The target is a DUF1735 domain-containing protein from Pedobacter.

Target sequence: MKKLATGLFILTIFATSCATLQSIVKSTFPYTSNLIIPASSNVGSTLSATSSASSFDQIFTGSGSNTDQITQVRISSAKIESVNPSNQNLGVFKSINIYLVNGSQQTLVANRKDVSATVGNSLVLDINNSKFLDDYLKSGTVRVKMEYVLQSGLSVDLSVKASLGFNSSPANTN

Starting minibinder: NEAIERIYRKYRPPIESLKRQTDPLFRQYNRVANSNSEGAKKRRAELEAKIDPLMDQIKEHFAQMRKEIIAVLEAQQ

The two are predicted to dock like this:
């Protein structure tokens, strides 16, 4: 009789701790970047633009004693959107590659090779999730490089927002 | 949680301000990013010398924000 009540109380404590841990551990978080493509960009050439991306939602909490770790970070989604001009058709791009940059190292995380000339002001990119990105993202901000080829000219500088979604695990989910 | 929301309100403005300061620098960088001229190489180096300290300040703000959030969570256990 008394042992059953103790077992139920212990189970309730574990369930509460698990729910609290799950609500604190953010396993998905976005990074956003503003990239500005110069109007002087030549059509047909492989060109690049650089910016930074940051995430306020990358508040990584693991176990109670080591709560500032994130691990096994992979990209889960990628999108670019026209910001200025907000109605710019992204079909001006023929192809796009998105890299994360850390010093002399870089890794491809997203791309699109055959952009429709009529895609509109929003474009979902294909992801490359074959690599863990922990070393790129642990500080909450990262350099982003967009390699691009234009298929039509720009009349003004184009500002795009890159939205990169990531998944992670807490360090001690073994 | 009101304590965690207060920490976000503390750190979001200075981080966003620093990021906005990098936007025109990256814009200038991208205008010369694809040139091989010696003037473009020099200009990129000058811009990196301005961008890098701002990026370091952003990283420091995120590190401090994360530290304060962890302290709140540990106090609530």

All structures and binding outcomes here are computer predictions, not measurements.

## Step 1

Q: With the starting binder as the reference, what does Phe26Gln/Phe62His, one mutation in each helix, do?

A: It is predicted to diminish binding sharply. In the reference, Phe26 lies against target Thr50, Ser51, Ser52 and Arg143, and Phe62 against target Ser54, Ser55, Phe56 and Gly140. The variant cannot be placed reliably, perhaps because polar replacements cover these surfaces poorly.

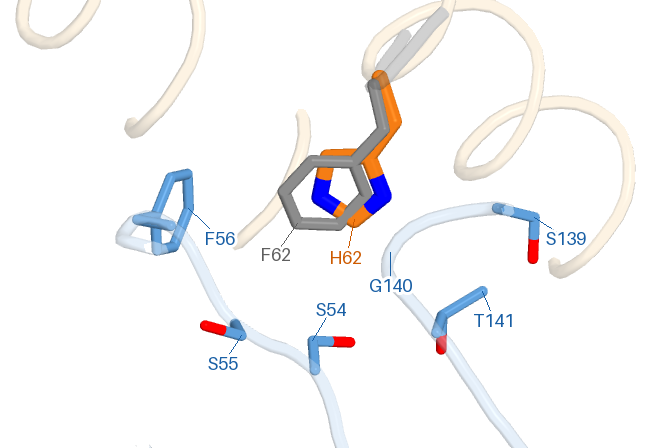
Phe62His overlaid on the reference pose near target Ser54 and Phe56, with the old side chain gray, the new orange and target residues blue. Only one of the repeated predictions is pictured each time, with dashes for its possible hydrogen bonds; the description keeps to bonds found in a majority of the models.

## Step 2

Q: What about Arg31Leu/Arg66Val, which removes a charge from each helix?

A: This is expected to be a much weaker binder. Leu31 still meets target Pro38 but cannot keep arginine's salt bridge to target Asp157. Val66 gains target Phe60, apparently too little compensation, while binder Phe26 loses target Arg143.

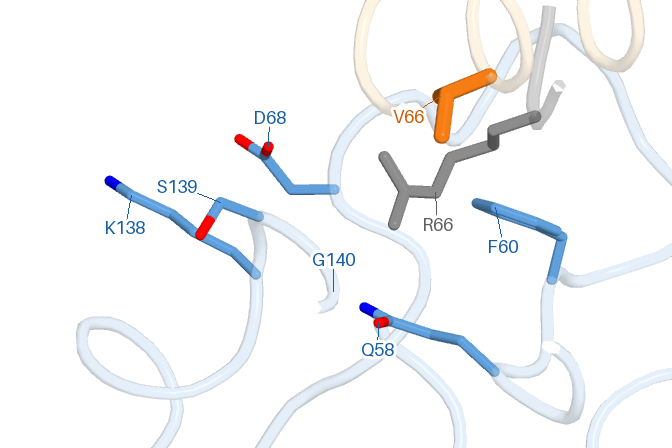
Arg66Val near target Gln58, Phe60 and Lys138.

## Step 3

Q: How does the binder fare with Asn30Leu/Asn34His/Ile58Thr?

A: Predicted binding diminishes greatly, and no dependable complex emerges. Asn30, in helix 1, hydrogen-bonds to the target backbone at Ile36 and Thr50, as the loop's Asn34 does at Ser48; binder Ile58 touches target Thr141. Leucine's side chain cannot hydrogen-bond, one plausible cause.

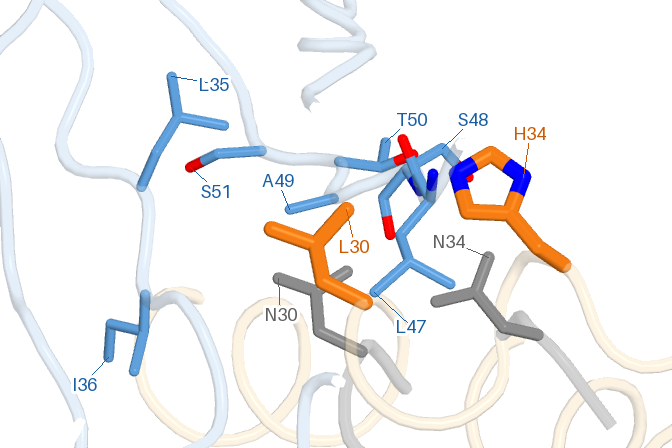
Asn30Leu/Asn34His overlaid on the reference pose near target Ile36, Ser48 and Thr50.

## Step 4

Q: What follows from Phe26Trp/Arg27Gln in helix 1?

A: A far weaker binder is expected. Trp26 keeps target Arg143 but leaves the Thr50–Ser52 strand, and Gln27 gives up target Ile36 and the salt bridge to Asp157. The binder shifts, possibly from added bulk, lost charge or both.

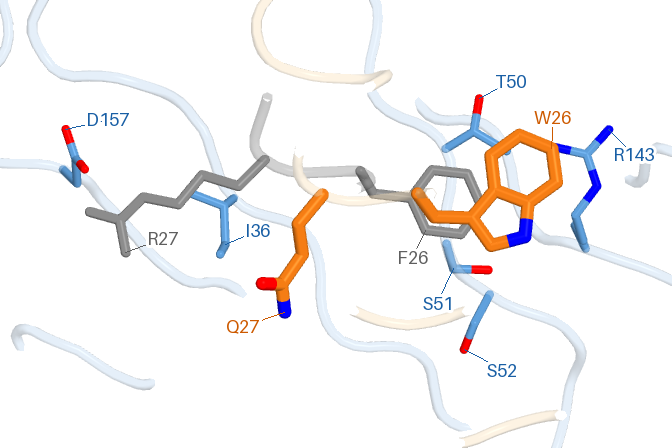
Phe26Trp/Arg27Gln near target Ile36, Arg143 and Asp157.

## Step 5

Q: And Tyr8Lys/Thr22Glu/Phe26Tyr, along the same helix?

A: These are predicted to diminish binding severely. Lys8 trades a backbone hydrogen bond at target Phe56 for packing, Glu22 pairs with target Arg143, and Tyr26 loses target Ser51 and Ser52. The binder moves and its Arg27 and Arg31 part from target Asp157, which may outweigh the gains.

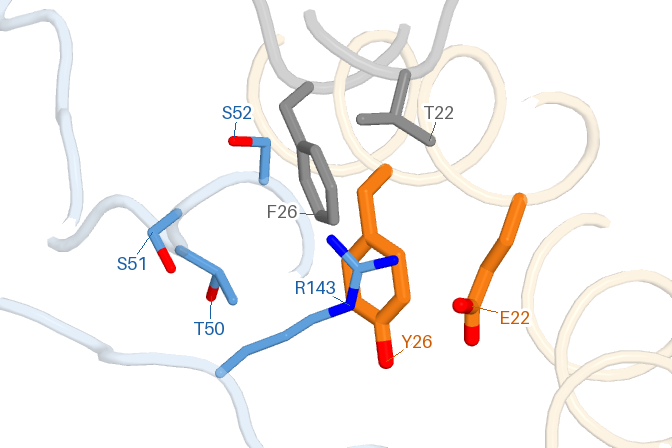
Thr22Glu/Phe26Tyr near target Thr50, Ser52 and Arg143.

## Step 6

Q: What happens with Ile15Gln/Ile70Val, one in each helix?

A: The variant is expected to be a weaker binder. Gln15 still touches target Phe56, but a polar amide probably suits that ring less than isoleucine does. Val70 only grazes target Ser65.

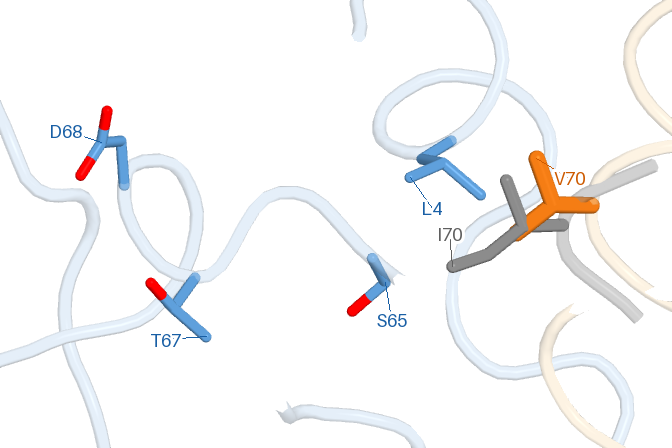
Ile70Val near target Ser65 and Thr67.

## Step 7

Q: Where does Arg12Lys/Phe26Val/Arg66Gln take the binder?

A: Predicted binding is greatly diminished, and the placement becomes uncertain. In the reference, Arg12 rests against target Phe56 and Arg66 makes only glancing contact. Valine may be too short to replace Phe26 over the target strand, though its effect is not isolated.

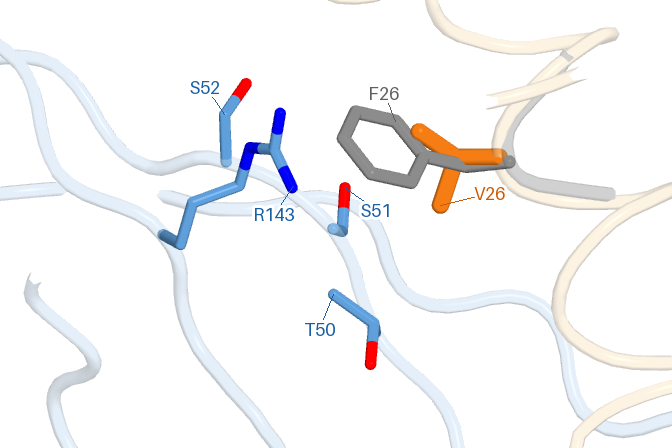
Phe26Val overlaid on the reference pose near target Thr50, Ser51 and Ser52.

## Step 8

Q: What should we expect of Tyr8Trp/Asn30Met/Met55Thr, spanning both helices?

A: A much weaker binder is predicted, with no trustworthy arrangement. Methionine cannot reproduce Asn30's bonds to the target backbone. A bulkier ring near target Phe56, or a shorter side chain facing target Ser52, could also contribute.

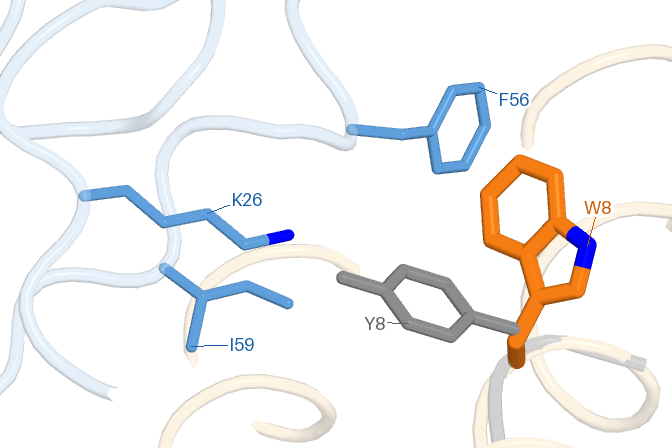
Tyr8Trp overlaid on the reference pose near target Lys26, Phe56 and Ile59.

## Step 9

Q: What does Arg6Ala/Tyr8Lys/Asp23Leu do in helix 1?

A: It is predicted to boost binding, and becomes the reference. Lys8 exchanges tyrosine's hydrogen bond to the target Phe56 backbone for a salt bridge with target Asp57. Leu23 brushes target Asn34 and Ile36, where aspartate had no lasting contact, and binder Lys19 gains a hydrogen bond to target Ser54. Position 6 stays out of contact. Charge pairing and added nonpolar surface may both help.

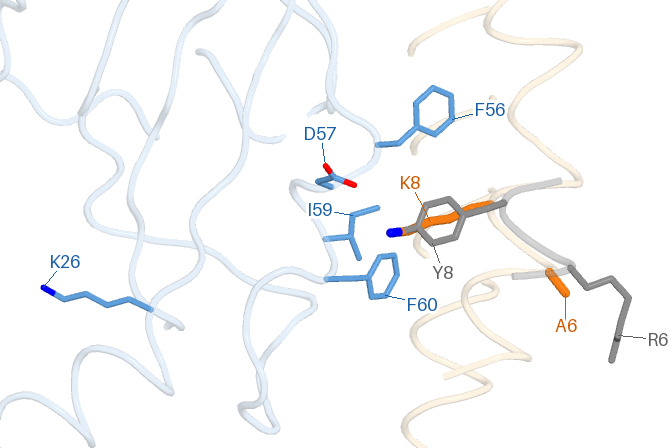
Arg6Ala/Tyr8Lys with target Lys26, Phe56 and Asp57.

## Step 10

Q: How about Lys8Arg/Tyr29Phe, also in helix 1?

A: The pair is predicted to diminish binding. Although still positive, Arg8 bonds to the target Phe56 backbone instead of pairing with Asp57. Phe29 loses a faint contact with target Thr50, and binder Phe26 leaves target Arg143. Even conservative mutations can redirect contacts.

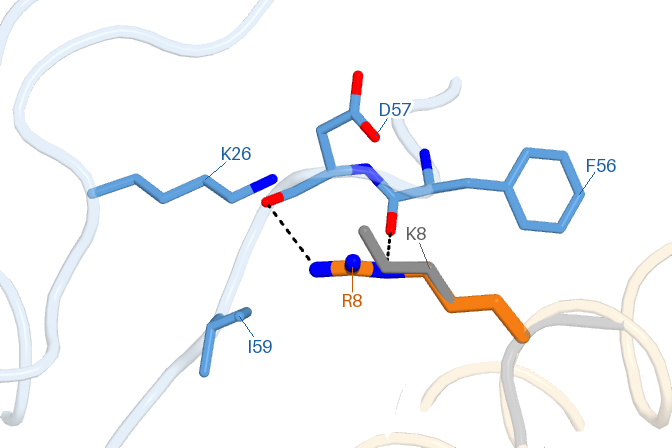
Lys8Arg near target Phe56 and Asp57, with the earlier binder overlaid on the new pose.

## Step 11

Q: What comes of Lys19Glu/Ile58Thr, one in each helix?

A: This is expected to be a stronger binder, and both mutations join the reference. Glu19 keeps the hydrogen bond to target Ser54, and Thr58 stays against target Thr141, so these contacts do not explain the gain. Elsewhere, binder Leu23 settles onto target Ile36 and binder Gln77 onto target Leu21, suggesting a closer fit.

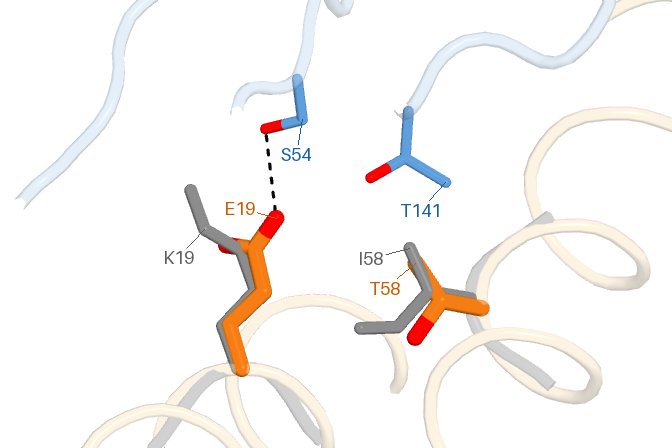
Lys19Glu/Ile58Thr near target Ser54 and Thr141, with the earlier binder overlaid on the new pose.

## Step 12

Q: How does the binder respond to Asn34Tyr/Phe62Met/Gln77Lys?

A: Binding is predicted to diminish steeply, without a reliable placement. At stake are Asn34's bond to the target Ser48 backbone, Phe62's flat ring against target Phe56, and terminal Gln77's contacts with target Ser17 and Leu21. Losing any could matter.

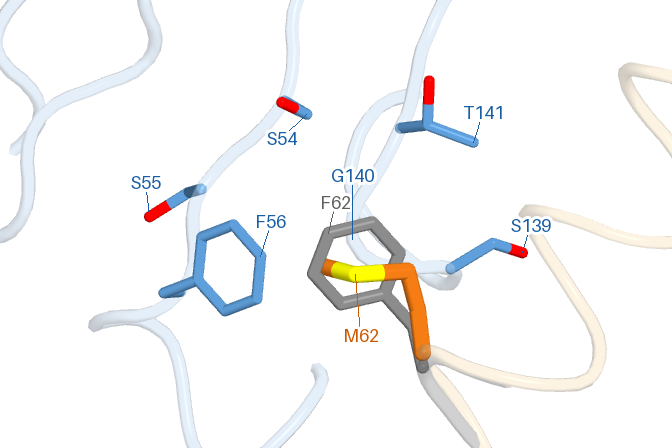
Phe62Met overlaid on the reference pose near target Ser54, Phe56 and Gly140.

## Step 13

Q: And to Arg12Leu/Asn30Ala/Gln77His?

A: It is expected to be a far weaker binder, and its position is unresolved. Alanine lacks the amide that links Asn30 to the target backbone, although the mutations facing target Phe56 and Ser17 may share responsibility.

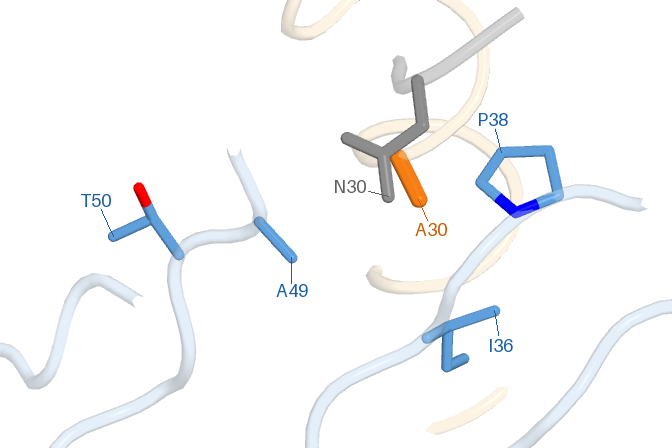
Asn30Ala near target Ile36, Pro38 and Thr50.

## Step 14

Q: What is the effect of Ile51Glu/Asp52Gln in helix 2?

A: It is predicted to diminish binding heavily, leaving no credible complex. Asp52 forms a salt bridge with target Arg143, which Ile51 merely skims. Moving the negative charge one position along apparently fails to replace that pairing, and glutamate might also disturb the binder's own packing.

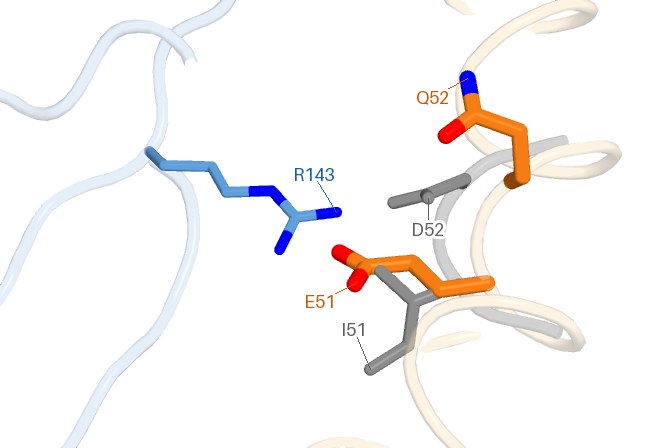
Ile51Glu/Asp52Gln overlaid on the reference pose near target Arg143.

## Step 15

Q: What about His61Tyr/Arg66Asn, further along that helix?

A: Predicted binding is about unchanged, so the reference stays. Position 61 remains out of contact. Arg66 hydrogen-bonds to target Gln58 and Lys138, whereas Asn66 lies against target Phe60 and bonds to its backbone, perhaps an even exchange.

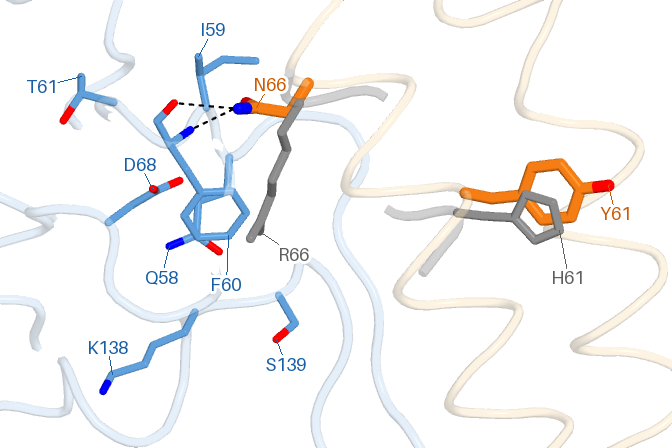
His61Tyr/Arg66Asn with target Gln58, Phe60 and Lys138.

## Step 16

Q: What does Asn30Tyr/Gln77Met do to the binder?

A: A much weaker binder is expected, with no convincing placement. Tyrosine is probably too large for Asn30's site between target Ile36 and Thr50, and cannot mimic its amide. Met77's share is unknown.

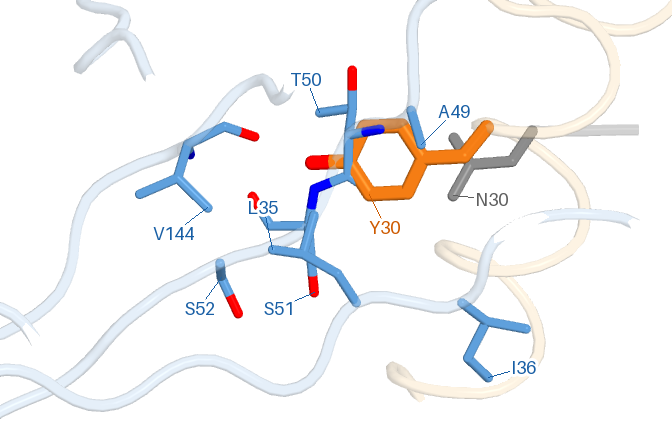
Asn30Tyr overlaid on the reference pose near target Ile36, Ala49 and Thr50.

## Step 17

Q: How does Arg27Gln/Ile69Met, one in each helix, turn out?

A: It is predicted to diminish binding. Gln27 retains target Ile36 but loses the salt bridge to Asp157, a likely cost. Met69 moves from target Ile59 to Phe60, and binder Leu23, Asn30 and Arg66 also shed contacts.

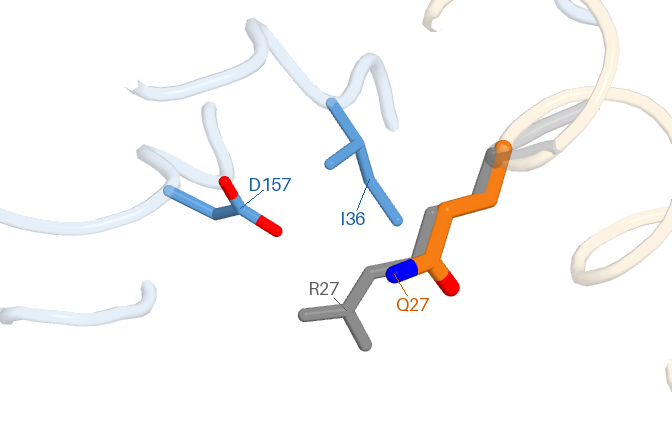
Arg27Gln near target Ile36 and Asp157.

## Step 18

Q: What happens to the binder with Thr22Glu/Phe26Tyr/Arg66Asn?

A: It is expected to bind about equally well, and the reference is kept. Glu22 gains a hydrogen bond to target Ser52. Tyr26 leaves that serine but still covers target Thr50 and Ser51 and bonds to Arg143, while Asn66 turns to target Phe60. The first two mutations also appear in step 5, so their effect seems to depend on the surrounding sequence.

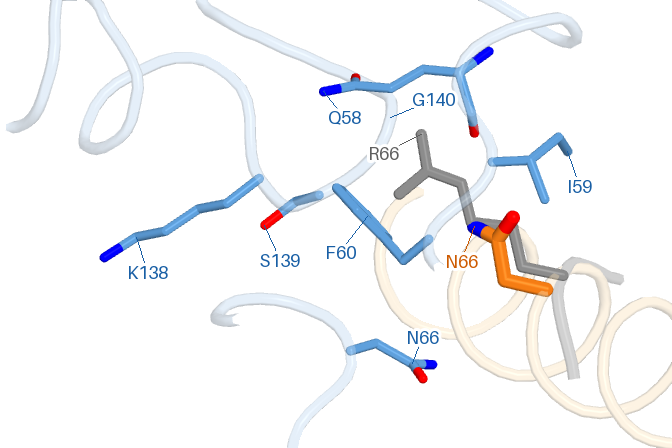
Arg66Asn near target Gln58, Phe60 and Lys138.

## What the target wants

The best design comes from step 11, carries Arg6Ala/Tyr8Lys/Lys19Glu/Asp23Leu/Ile58Thr, and is expected to be a far stronger binder than the start.

Final sequence: NEAIEAIKRKYRPPIESLERQTLPLFRQYNRVANSNSEGAKKRRAELEAKIDPLMDQTKEHFAQMRKEIIAVLEAQQ

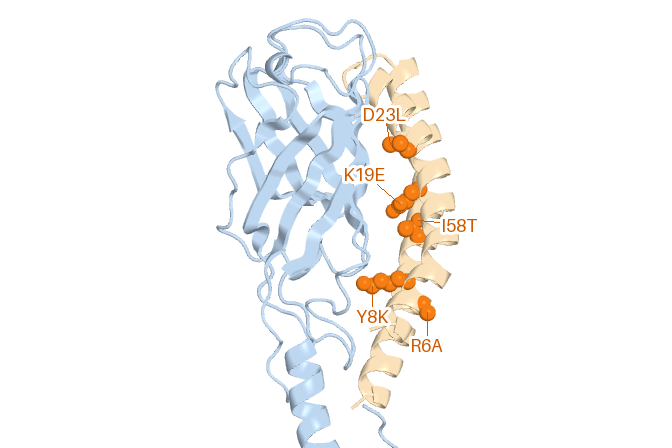
The final complex, with the target pale blue, the binder pale orange and mutated side chains as orange spheres.

Along the target's strands, the predictions favor small amides at binder positions 30 and 34 to bond with the backbone, phenylalanine at 26 (tyrosine can be tolerated), and leucine at 23 beside target Ile36. Around target Phe56, they favor the binder's nonpolar Ile15 and aromatic Phe62. They also favor matched charges: binder Lys8 with target Asp57, binder Arg27 and Arg31 with target Asp157, and binder Asp52 with target Arg143.

Binder positions 61 and 66 appear more forgiving. The predictions disfavor replacing Asn30, removing the rings at 26 or 62, and neutralizing the salt bridges. Because every step combines mutations, each of these preferences remains an inference.